Fitting a nanobody to a charged site on oligoribonuclease

A surface crowded with both acids and bases poses an awkward problem: burying a charge strips away its water, and a side chain attracted to one residue may be repelled by the next. This site on oligoribonuclease from candidate phyla bacteria mixed such charges with nonpolar side chains and exposed loop backbone. All structures and binding effects described here came from computer models, and none was measured.

Target sequence: MKAKFKPQRILWLDMEMTGLDPVEDFPIEVAMIVTDWGFTEIAHFEGAAHWCSKKMQARFDKNKSFWYGDGATAREQLIAQNKATKITKAQLERDILAFLDEYFDDTPILLAGNSIHQDRRFIDHWFKKFSKRLHYRMLDVSAWKVVFEGKYGKKFAKPEDHRALEDIRGSIQELQYYLKKVKS

Starting nanobody: EVQLVESGGGLVKPGGSLRLSCAASGFTFSDYRMAWFRQAPGKEREFVSAITDSGRTYYVDSVKGRFTISRDNAKNSLYLQMNSLRAEDTAVYYCAAIPSDDKHGFEYYYWGQGTLVTVSS

Predicted starting complex, target first:
Amino acid sequence: MKAKFKPQRILWLDMEMTGLDPVEDFPIEVAMIVTDWGFTEIAHFEGAAHWCSKKMQARFDKNKSFWYGDGATAREQLIAQNKATKITKAQLERDILAFLDEYFDDTPILLAGNSIHQDRRFIDHWFKKFSKRLHYRMLDVSAWKVVFEGKYGKKFAKPEDHRALEDIRGSIQELQYYLKKVKS
Amino acid sequence: EVQLVESGGGLVKPGGSLRLSCAASGFTFSDYRMAWFRQAPGKEREFVSAITDSGRTYYVDSVKGRFTISRDNAKNSLYLQMNSLRAEDTAVYYCAAIPSDDKHGFEYYYWGQGTLVTVSS
Repeated sequence: MKAKFKPQRILWLDMEMTGLDPVEDFPIEVAMIVTDWGFTEIAHFEGAAHWCSKKMQARFDKNKSFWYGDGATAREQLIAQNKATKITKAQLERDILAFLDEYFDDTPILLAGNSIHQDRRFIDHWFKKFSKRLHYRMLDVSAWKVVFEGKYGKKFAKPEDHRALEDIRGSIQELQYYLKKVKS
Repeated sequence: EVQLVESGGGLVKPGGSLRLSCAASGFTFSDYRMAWFRQAPGKEREFVSAITDSGRTYYVDSVKGRFTISRDNAKNSLYLQMNSLRAEDTAVYYCAAIPSDDKHGFEYYYWGQGTLVTVSS
């Protein structure tokens, strides 16, 4: 029988992507935070890869309601980042794996975040070696959100718009908010 | 049921002004990012302006300095003040809504039926 899954650490993740299609869209930027079950930040990672500018532009055009709307500043920042970075997708995956090797053993890793299944589909498509490090179970804070809003009418106060690491810190704070309502 | 109902469109001369309104019902208005889009005949629908639940505003370059988006959460209403109107502003204007906690914001959930703005030279 396989050993029971009992992770001591949690890999929190947020990706910036061009759209919702894991095959056609690109994961431009990856942020990660490692915590324990006390939710103390042990480490963090930020990385971005270079993508073909023409292909990236085609995806921005496909999702133009956002990228030429209230996401226009983010689009401009991501285009500038893409021009500046020399990191390939393969190099980004190697950097991610090196980060995981520093903070996790060989057992499957618990992935966490808000609507984390969306990020997981991109990992499974674009980062095959990273995908193989992950357990199939995920800690999705959005499931807790659905329960608390639907059953109890409770909402977590939305943080300010921030970069990817701060969005992750917001997700950690959100889970802690729900946990306090259940037992404390 | 969710409803977004636009009003305030009409015929105006170039250089004139109009104020569009959007009355919202069927959802918690203060939890939503609100936007205006427009569609001219034979063209794709295009973004005009958005306002977040916290009041941050965004504008397409062609309307910056001429249009002002605002919201009144107590009245569940969204507004677009349009000044210095030009012939190219002629379009059907749509109110749209997306939850502020939507992870990516790529697709608006609710749309109004539109109000026609005609700028006649």

Residues were numbered sequentially along each chain, without an antibody numbering scheme. At the start, the binder's third loop, CDR3, set Lys103 against target Asp14 and Asp119, and Phe106 against target residues 17 to 20, Phe66 and Trp67. The other loops and the framework reached target residues from Lys64 to Asp70, as well as Lys155 and Asp161. Each step mutated the running best and was compared with it.

Step 1, Tyr58Asn in CDR2, was predicted to be neutral. The tyrosine had rested against target Asp70, whereas the smaller amide made a hydrogen bond to the backbone of target Gly69. One modest interaction apparently paid for the other, and the starting design stayed the running best.

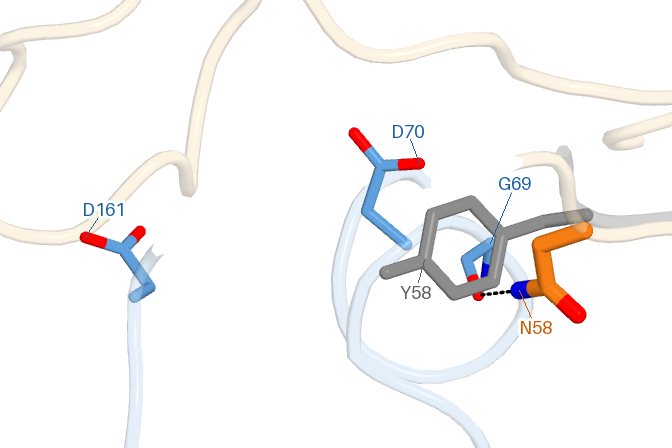
Tyr58Asn, with the old side chain in gray, the new one in orange, and target Gly69, Asp70 and Asp161 in blue. In every panel, a dashed line is a polar contact in that particular model; the description keeps to bonds found in a majority of the models.

Step 2, Asp31Gln/Asp101Pro/Gly105Met, scored about level with the start. Asp31 in CDR1 and Asp101 in CDR3 gave up their salt bridges to target Lys155 and Lys145. Where Gly105 had only grazed target Phe66, methionine settled against Gly19, Leu20, Asn63, Phe66 and Trp67, and the binder shifted. New nonpolar contact may have offset the lost charge pairs. The mutations were not kept.

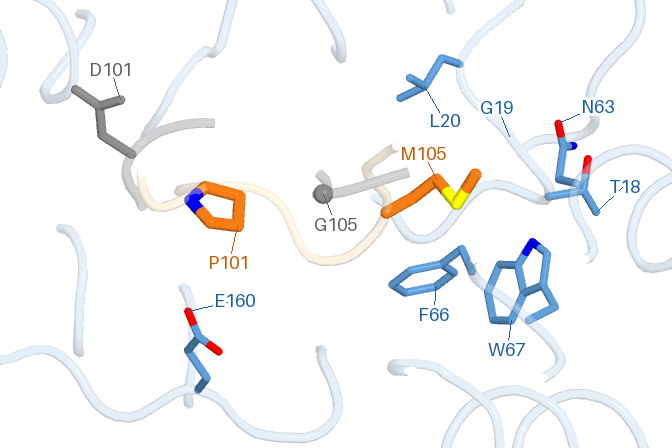
Gly105Met and Asp101Pro with target Leu20, Phe66, Trp67 and Glu160, the old binder overlaid on the new pose.

In step 3, Arg33Lys in CDR1 increased predicted affinity and became the running best. Lysine, like arginine, lay against target Asp70 and formed a salt bridge with it, so the local contacts did not explain the gain. Elsewhere, framework Glu44 switched from target Lys64 to Lys62, and framework Phe47 traded target Gly69 for Lys64 and Ser65. The shorter cation perhaps let the binder sit a little differently.

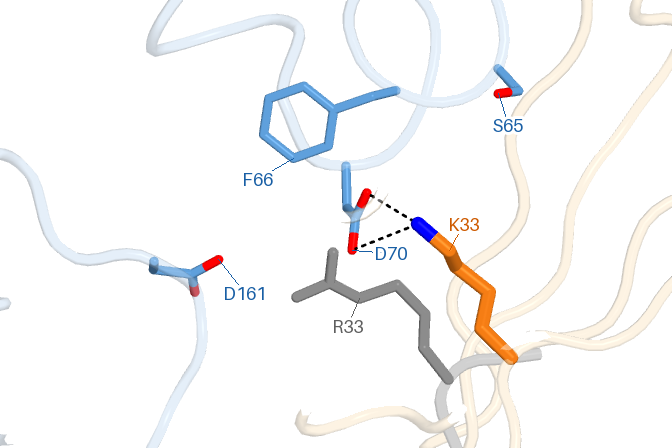
Arg33Lys with target Ser65, Phe66, Asp70 and Asp161.

Step 4, Asp31Tyr/Tyr58Asn, was predicted to be deleterious and was dropped. Position 31 still touched target Lys155 but lost its salt bridge, while position 58 exchanged packing against target Gly69 and Asp70 for a hydrogen bond to the Gly69 backbone. The framework changes of step 3 were reversed. Tyr58Asn had been neutral only in the Arg33 background, so neither mutation could be singled out.

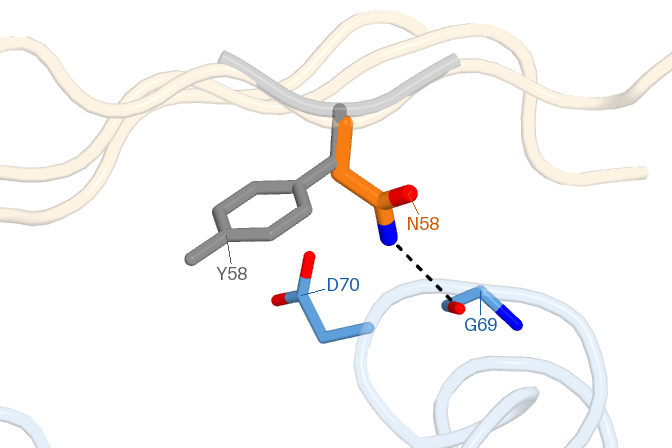
Tyr58Asn beside target Gly69 and Asp70, with the old binder superimposed on the new pose.

Step 5, Tyr58Phe/Phe106Trp, scored far below the running best. Without its hydroxyl, the ring at 58 kept target Asp70 but lost Gly69. Tryptophan reached the same target residues as Phe106 except Asn63, and the framework contacts again reverted. These small differences hardly accounted for so large a drop; the bulkier indole may have fitted poorly, but it was not tested alone.

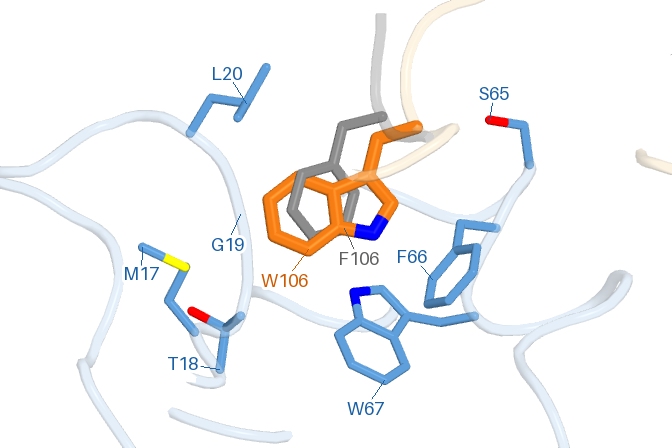
Phe106Trp among target Met17 to Leu20 and Ser65 to Trp67.

With Asp31Glu/Asp101Tyr/Phe106Ile in step 6, predicted affinity decreased sharply. The binder could not be placed reliably, so no new contacts could be read. Tyrosine removed the charge that had paired Asp101 with target Lys145 and Lys155, glutamate lengthened the acid facing Lys155, and isoleucine replaced a flat ring with a branched chain. Any of these could have contributed.

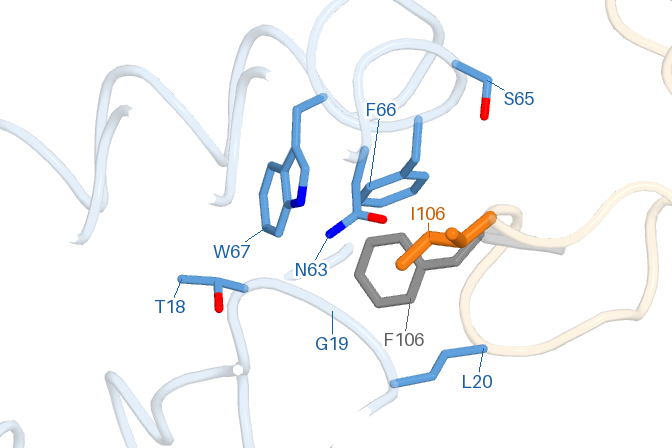
Phe106Ile with target Leu20, Asn63, Phe66 and Trp67.

Step 7, Thr52Val/Tyr58Val, was predicted to be harmful. In CDR2, position 52 lost its faint contact with target Asp70, and Val58 kept Asp70 but no longer reached Gly69. Binder Phe47 also left target Lys64 and Ser65. Small nonpolar side chains were plausibly poor company for a carboxylate and exposed backbone, to which they could offer no hydrogen bond.

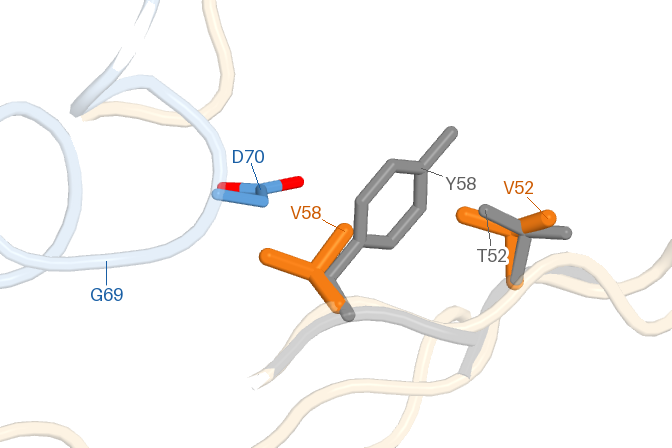
Tyr58Val and Thr52Val near target Gly69 and Asp70, the old binder overlaid on the new pose.

Step 8, Arg56Tyr in CDR2, scored below the running best. The arginine had no stable partner in this background, while tyrosine leaned on target Glu160 and binder Asp53 gained a salt bridge to target Lys155. Added contacts were thus no guarantee of improvement. The cost may have come from removing a positive charge near an acidic loop, or from losing the framework arrangement of step 3.

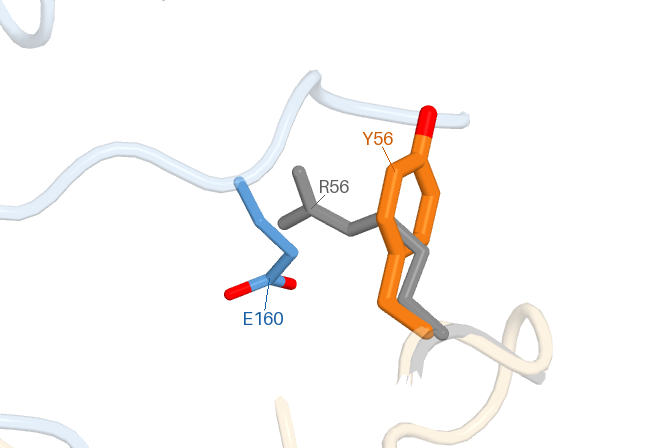
Arg56Tyr and target Glu160, with the old binder superimposed on the new pose.

Step 9, Ala50Asn/Gly105Arg, was predicted to be beneficial, and both mutations were carried forward. Ala50 in CDR2 had made no lasting contact, but asparagine lay against target Gly69 and hydrogen-bonded to both the backbone and side chain of Asp70, a task well suited to an amide. Where glycine had only skimmed the surface, Arg105 paired with target Glu16 and rested on Phe66. This step alone could not divide the credit.

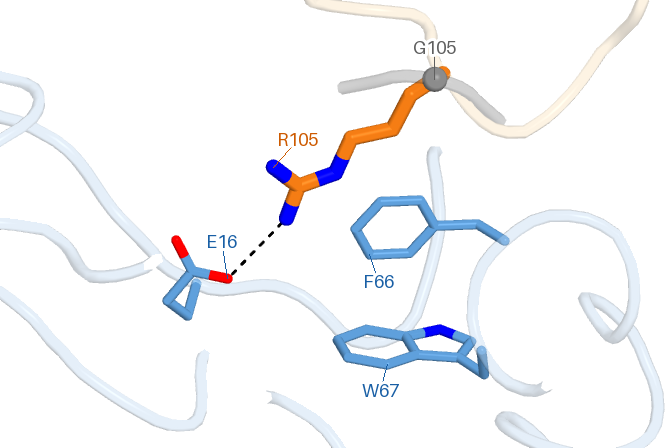
Gly105Arg with target Glu16, Phe66 and Trp67.

Step 10, Ser54Gly/Asp101Tyr/Arg105Gly, was predicted to be harmless but brought no gain and was not kept. Position 54 lost a glancing contact with target Glu160, Tyr101 replaced a salt bridge to target Lys145 with packing, and Gly105 gave up the pairing with target Glu16. Relief of the repulsion between binder Asp101 and target Glu149 may have compensated. Alternatively, Arg105 may have contributed little.

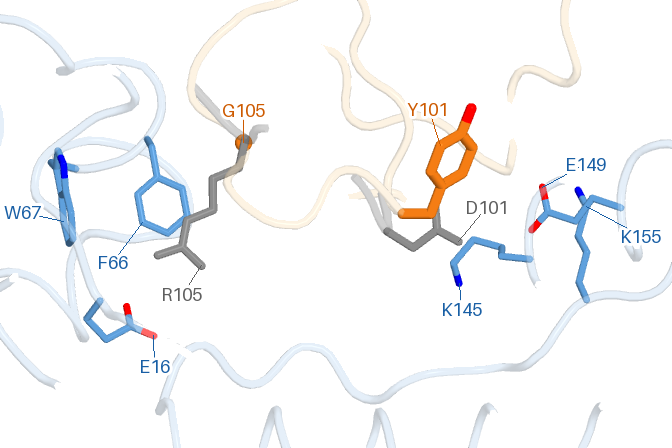
Asp101Tyr and Arg105Gly with target Glu16, Phe66, Lys145 and Glu149.

In step 11, Phe106Val decreased predicted affinity. Valine retained the backbone hydrogen bond to target Ser65 and contact with Asn63 and Phe66, but fell short of Thr18, Gly19, Leu20 and Trp67. Its binder neighbours Arg105 and Glu107 lost contacts too. As a single mutation, this isolated the value of the phenyl ring, which probably lay in spanning both stretches of the target.

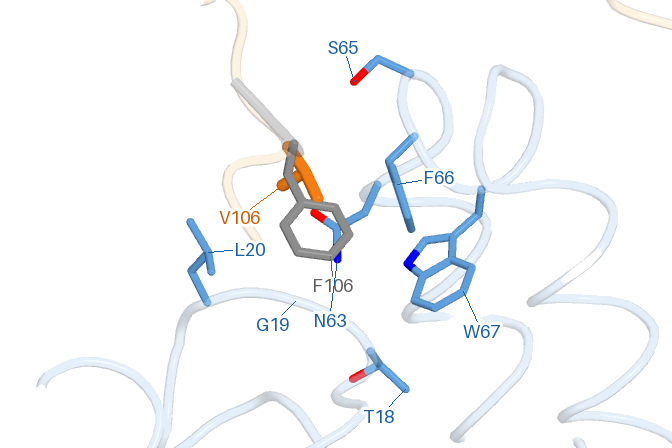
Phe106Val among target Thr18 to Leu20, Asn63, Phe66 and Trp67.

Step 12, Arg56Trp/Lys103Asn, was predicted to be strongly deleterious. Trp56 exchanged a salt bridge to target Glu160 for contacts with Lys158 and Pro159. Lys103 had bridged target Asp14 and Asp119 and hydrogen-bonded to the Asn114 backbone; asparagine merely brushed Leu20, Ser115 and Gln118, and the binder moved. A short neutral amide was probably no substitute for a long cation between acids, although both mutations removed a positive charge.

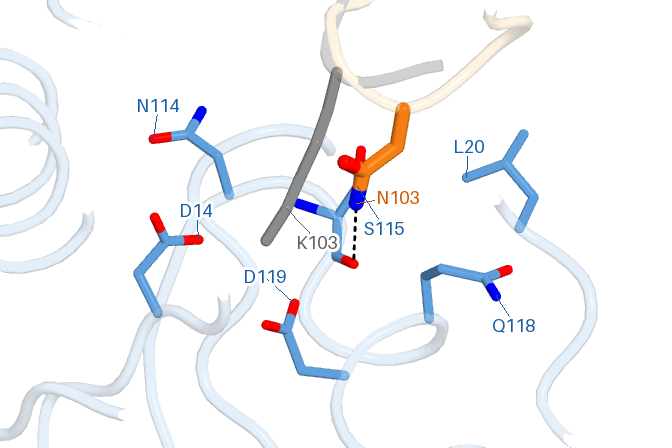
Lys103Asn with target Asp14, Asn114, Ser115 and Asp119.

Ser54Asn/Tyr59His, in step 13, left predicted affinity about where it was, and the running best stood. Before and after, these CDR2 positions made only marginal contact with target Glu160 and Tyr68, respectively, which likely explained their tolerance. An added hydrogen bond from binder Asn50 to the backbone of target Ser65 brought no evident advantage.

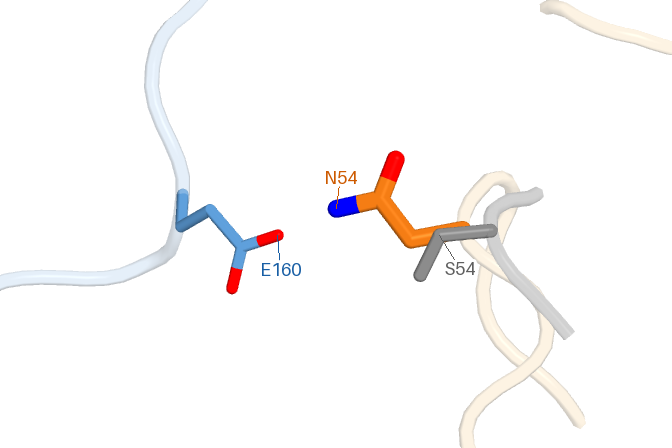
Ser54Asn beside target Glu160.

Step 14, Thr52Asp/His104Ser/Phe106Asn, scored far below the running best. Position 52, now acidic, lost contact with target Asp70, and Ser104 scarcely reached target Leu20, where histidine had rested. Asn106 found hydrogen bonds to target Ser65 and Asp70 but abandoned Thr18 to Leu20, Asn63 and Trp67. The polar bonds apparently could not repay the combined loss of packing.

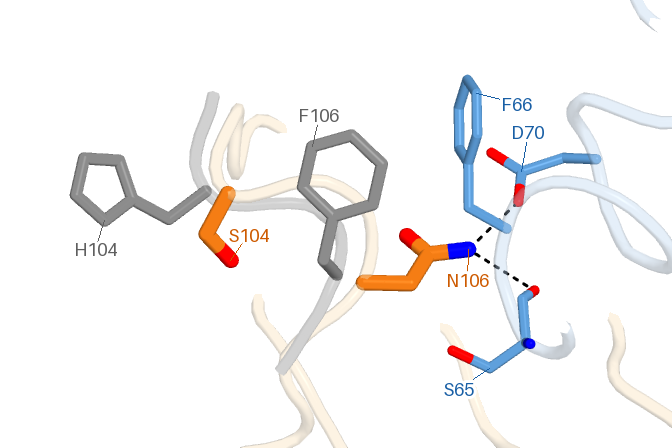
Phe106Asn and His104Ser with target Ser65, Phe66 and Asp70, the old binder overlaid on the new pose.

Step 15, Ser54Arg/Phe106Gln/Tyr108Met, was predicted to be very harmful. Arg54 gained a salt bridge to target Glu160 and a hydrogen bond to the Lys158 backbone, and Met108 preserved the contact with target Ser65. Gln106, however, only grazed target Asn63 and Ser65, the binder shifted, and its Asp101 parted from target Lys145. Loss of the ring was the likeliest cause, given step 11, though it was not isolated here.

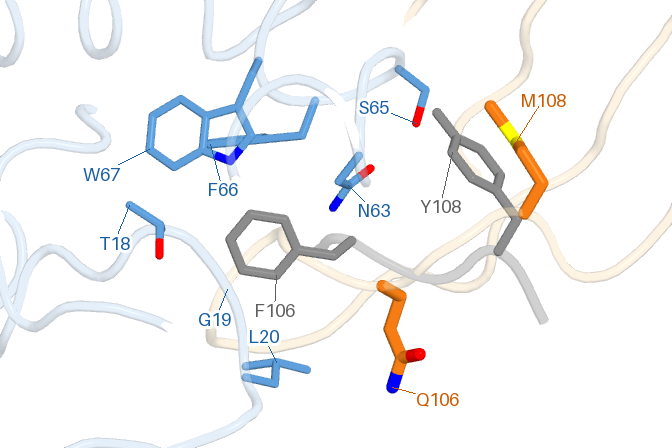
Phe106Gln and Tyr108Met with target Leu20, Asn63 and Ser65 to Trp67.

Step 16, Asp31Tyr/Arg105Gly/Glu107Asn, scored above the running best and replaced it. Tyr31 lay against target Lys155 without the former salt bridge, Gly105 relinquished target Glu16, and Asn107 drew back from target Leu20, while binder His104 regained target Met17. These changes, mostly losses, did not readily explain the gain. Removing a carboxylate from beside a leucine may have helped, but that mutation was never made alone.

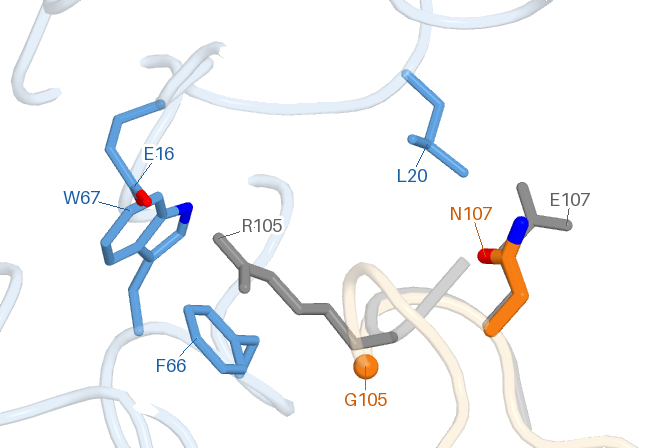
Arg105Gly and Glu107Asn with target Glu16, Leu20, Phe66 and Trp67.

In step 17, Tyr58Gln/Phe106Gln greatly decreased predicted affinity. No dependable model of the complex emerged, leaving the glutamines' contacts unknown. Tyr58 had covered target Gly69 and Asp70, and Phe106 had occupied the patch around target Leu20, Phe66 and Trp67. Flexible amides presumably could not replace those broad aromatic faces.

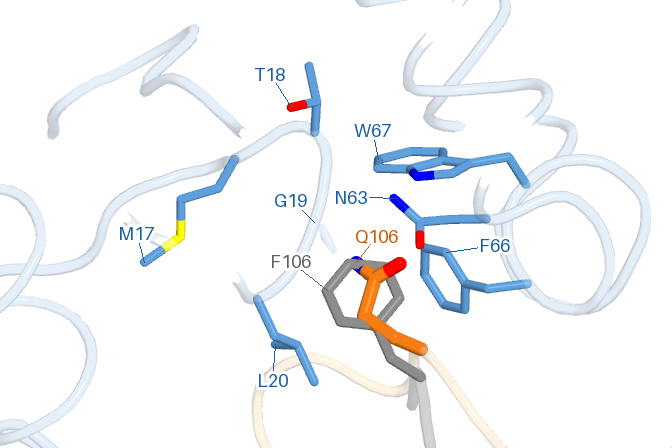
Phe106Gln with target Met17 to Leu20, Asn63, Phe66 and Trp67.

The best design overall came from step 16. It scored far above the start, and its interface was modelled with confidence. It carried Asp31Tyr/Arg33Lys/Ala50Asn/Glu107Asn, position 105 having returned to glycine.

Final nanobody: EVQLVESGGGLVKPGGSLRLSCAASGFTFSYYKMAWFRQAPGKEREFVSNITDSGRTYYVDSVKGRFTISRDNAKNSLYLQMNSLRAEDTAVYYCAAIPSDDKHGFNYYYWGQGTLVTVSS

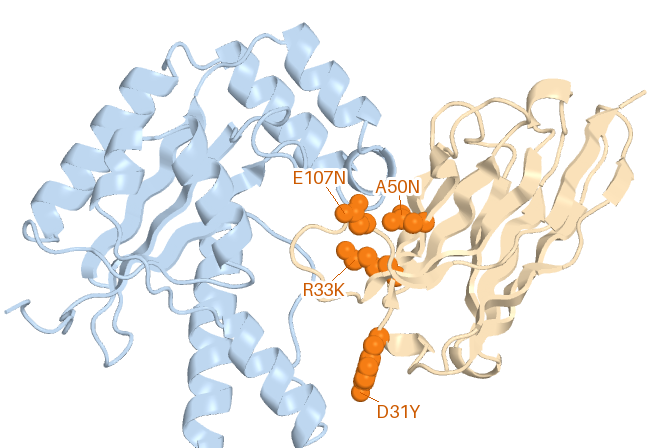
The whole final complex, with the target in pale blue, the binder in pale orange and the side chains that differ from the start as orange spheres.

Taken together, the predictions favored a binder anchored through CDR3, with phenylalanine at 106 spanning target Thr18 to Leu20, Phe66 and Trp67. Every variant that replaced it fared worse, although only valine was tested alone. With less direct evidence, they favored lysine at 103 between target Asp14 and Asp119, and histidine at 104 against target Met17 and Leu20. Around target Gly69 and Asp70, the preferred set was lysine at 33, a hydrogen-bonding asparagine at 50, threonine at 52 and tyrosine at 58. Arginine was preferred to tyrosine at 56, near target Glu160, and framework Phe47 lay along target Lys64 and Ser65.

Binder positions 31, 54, 59, 101 and 105 appeared more flexible, depending on the accompanying mutations, and the salt bridges from 31, 101 and 105 could be given up in some combinations. The predictions argued against shrinking, enlarging or making polar the side chain at 106, against stripping the cations that faced the target's acids, and against placing valines at both 52 and 58.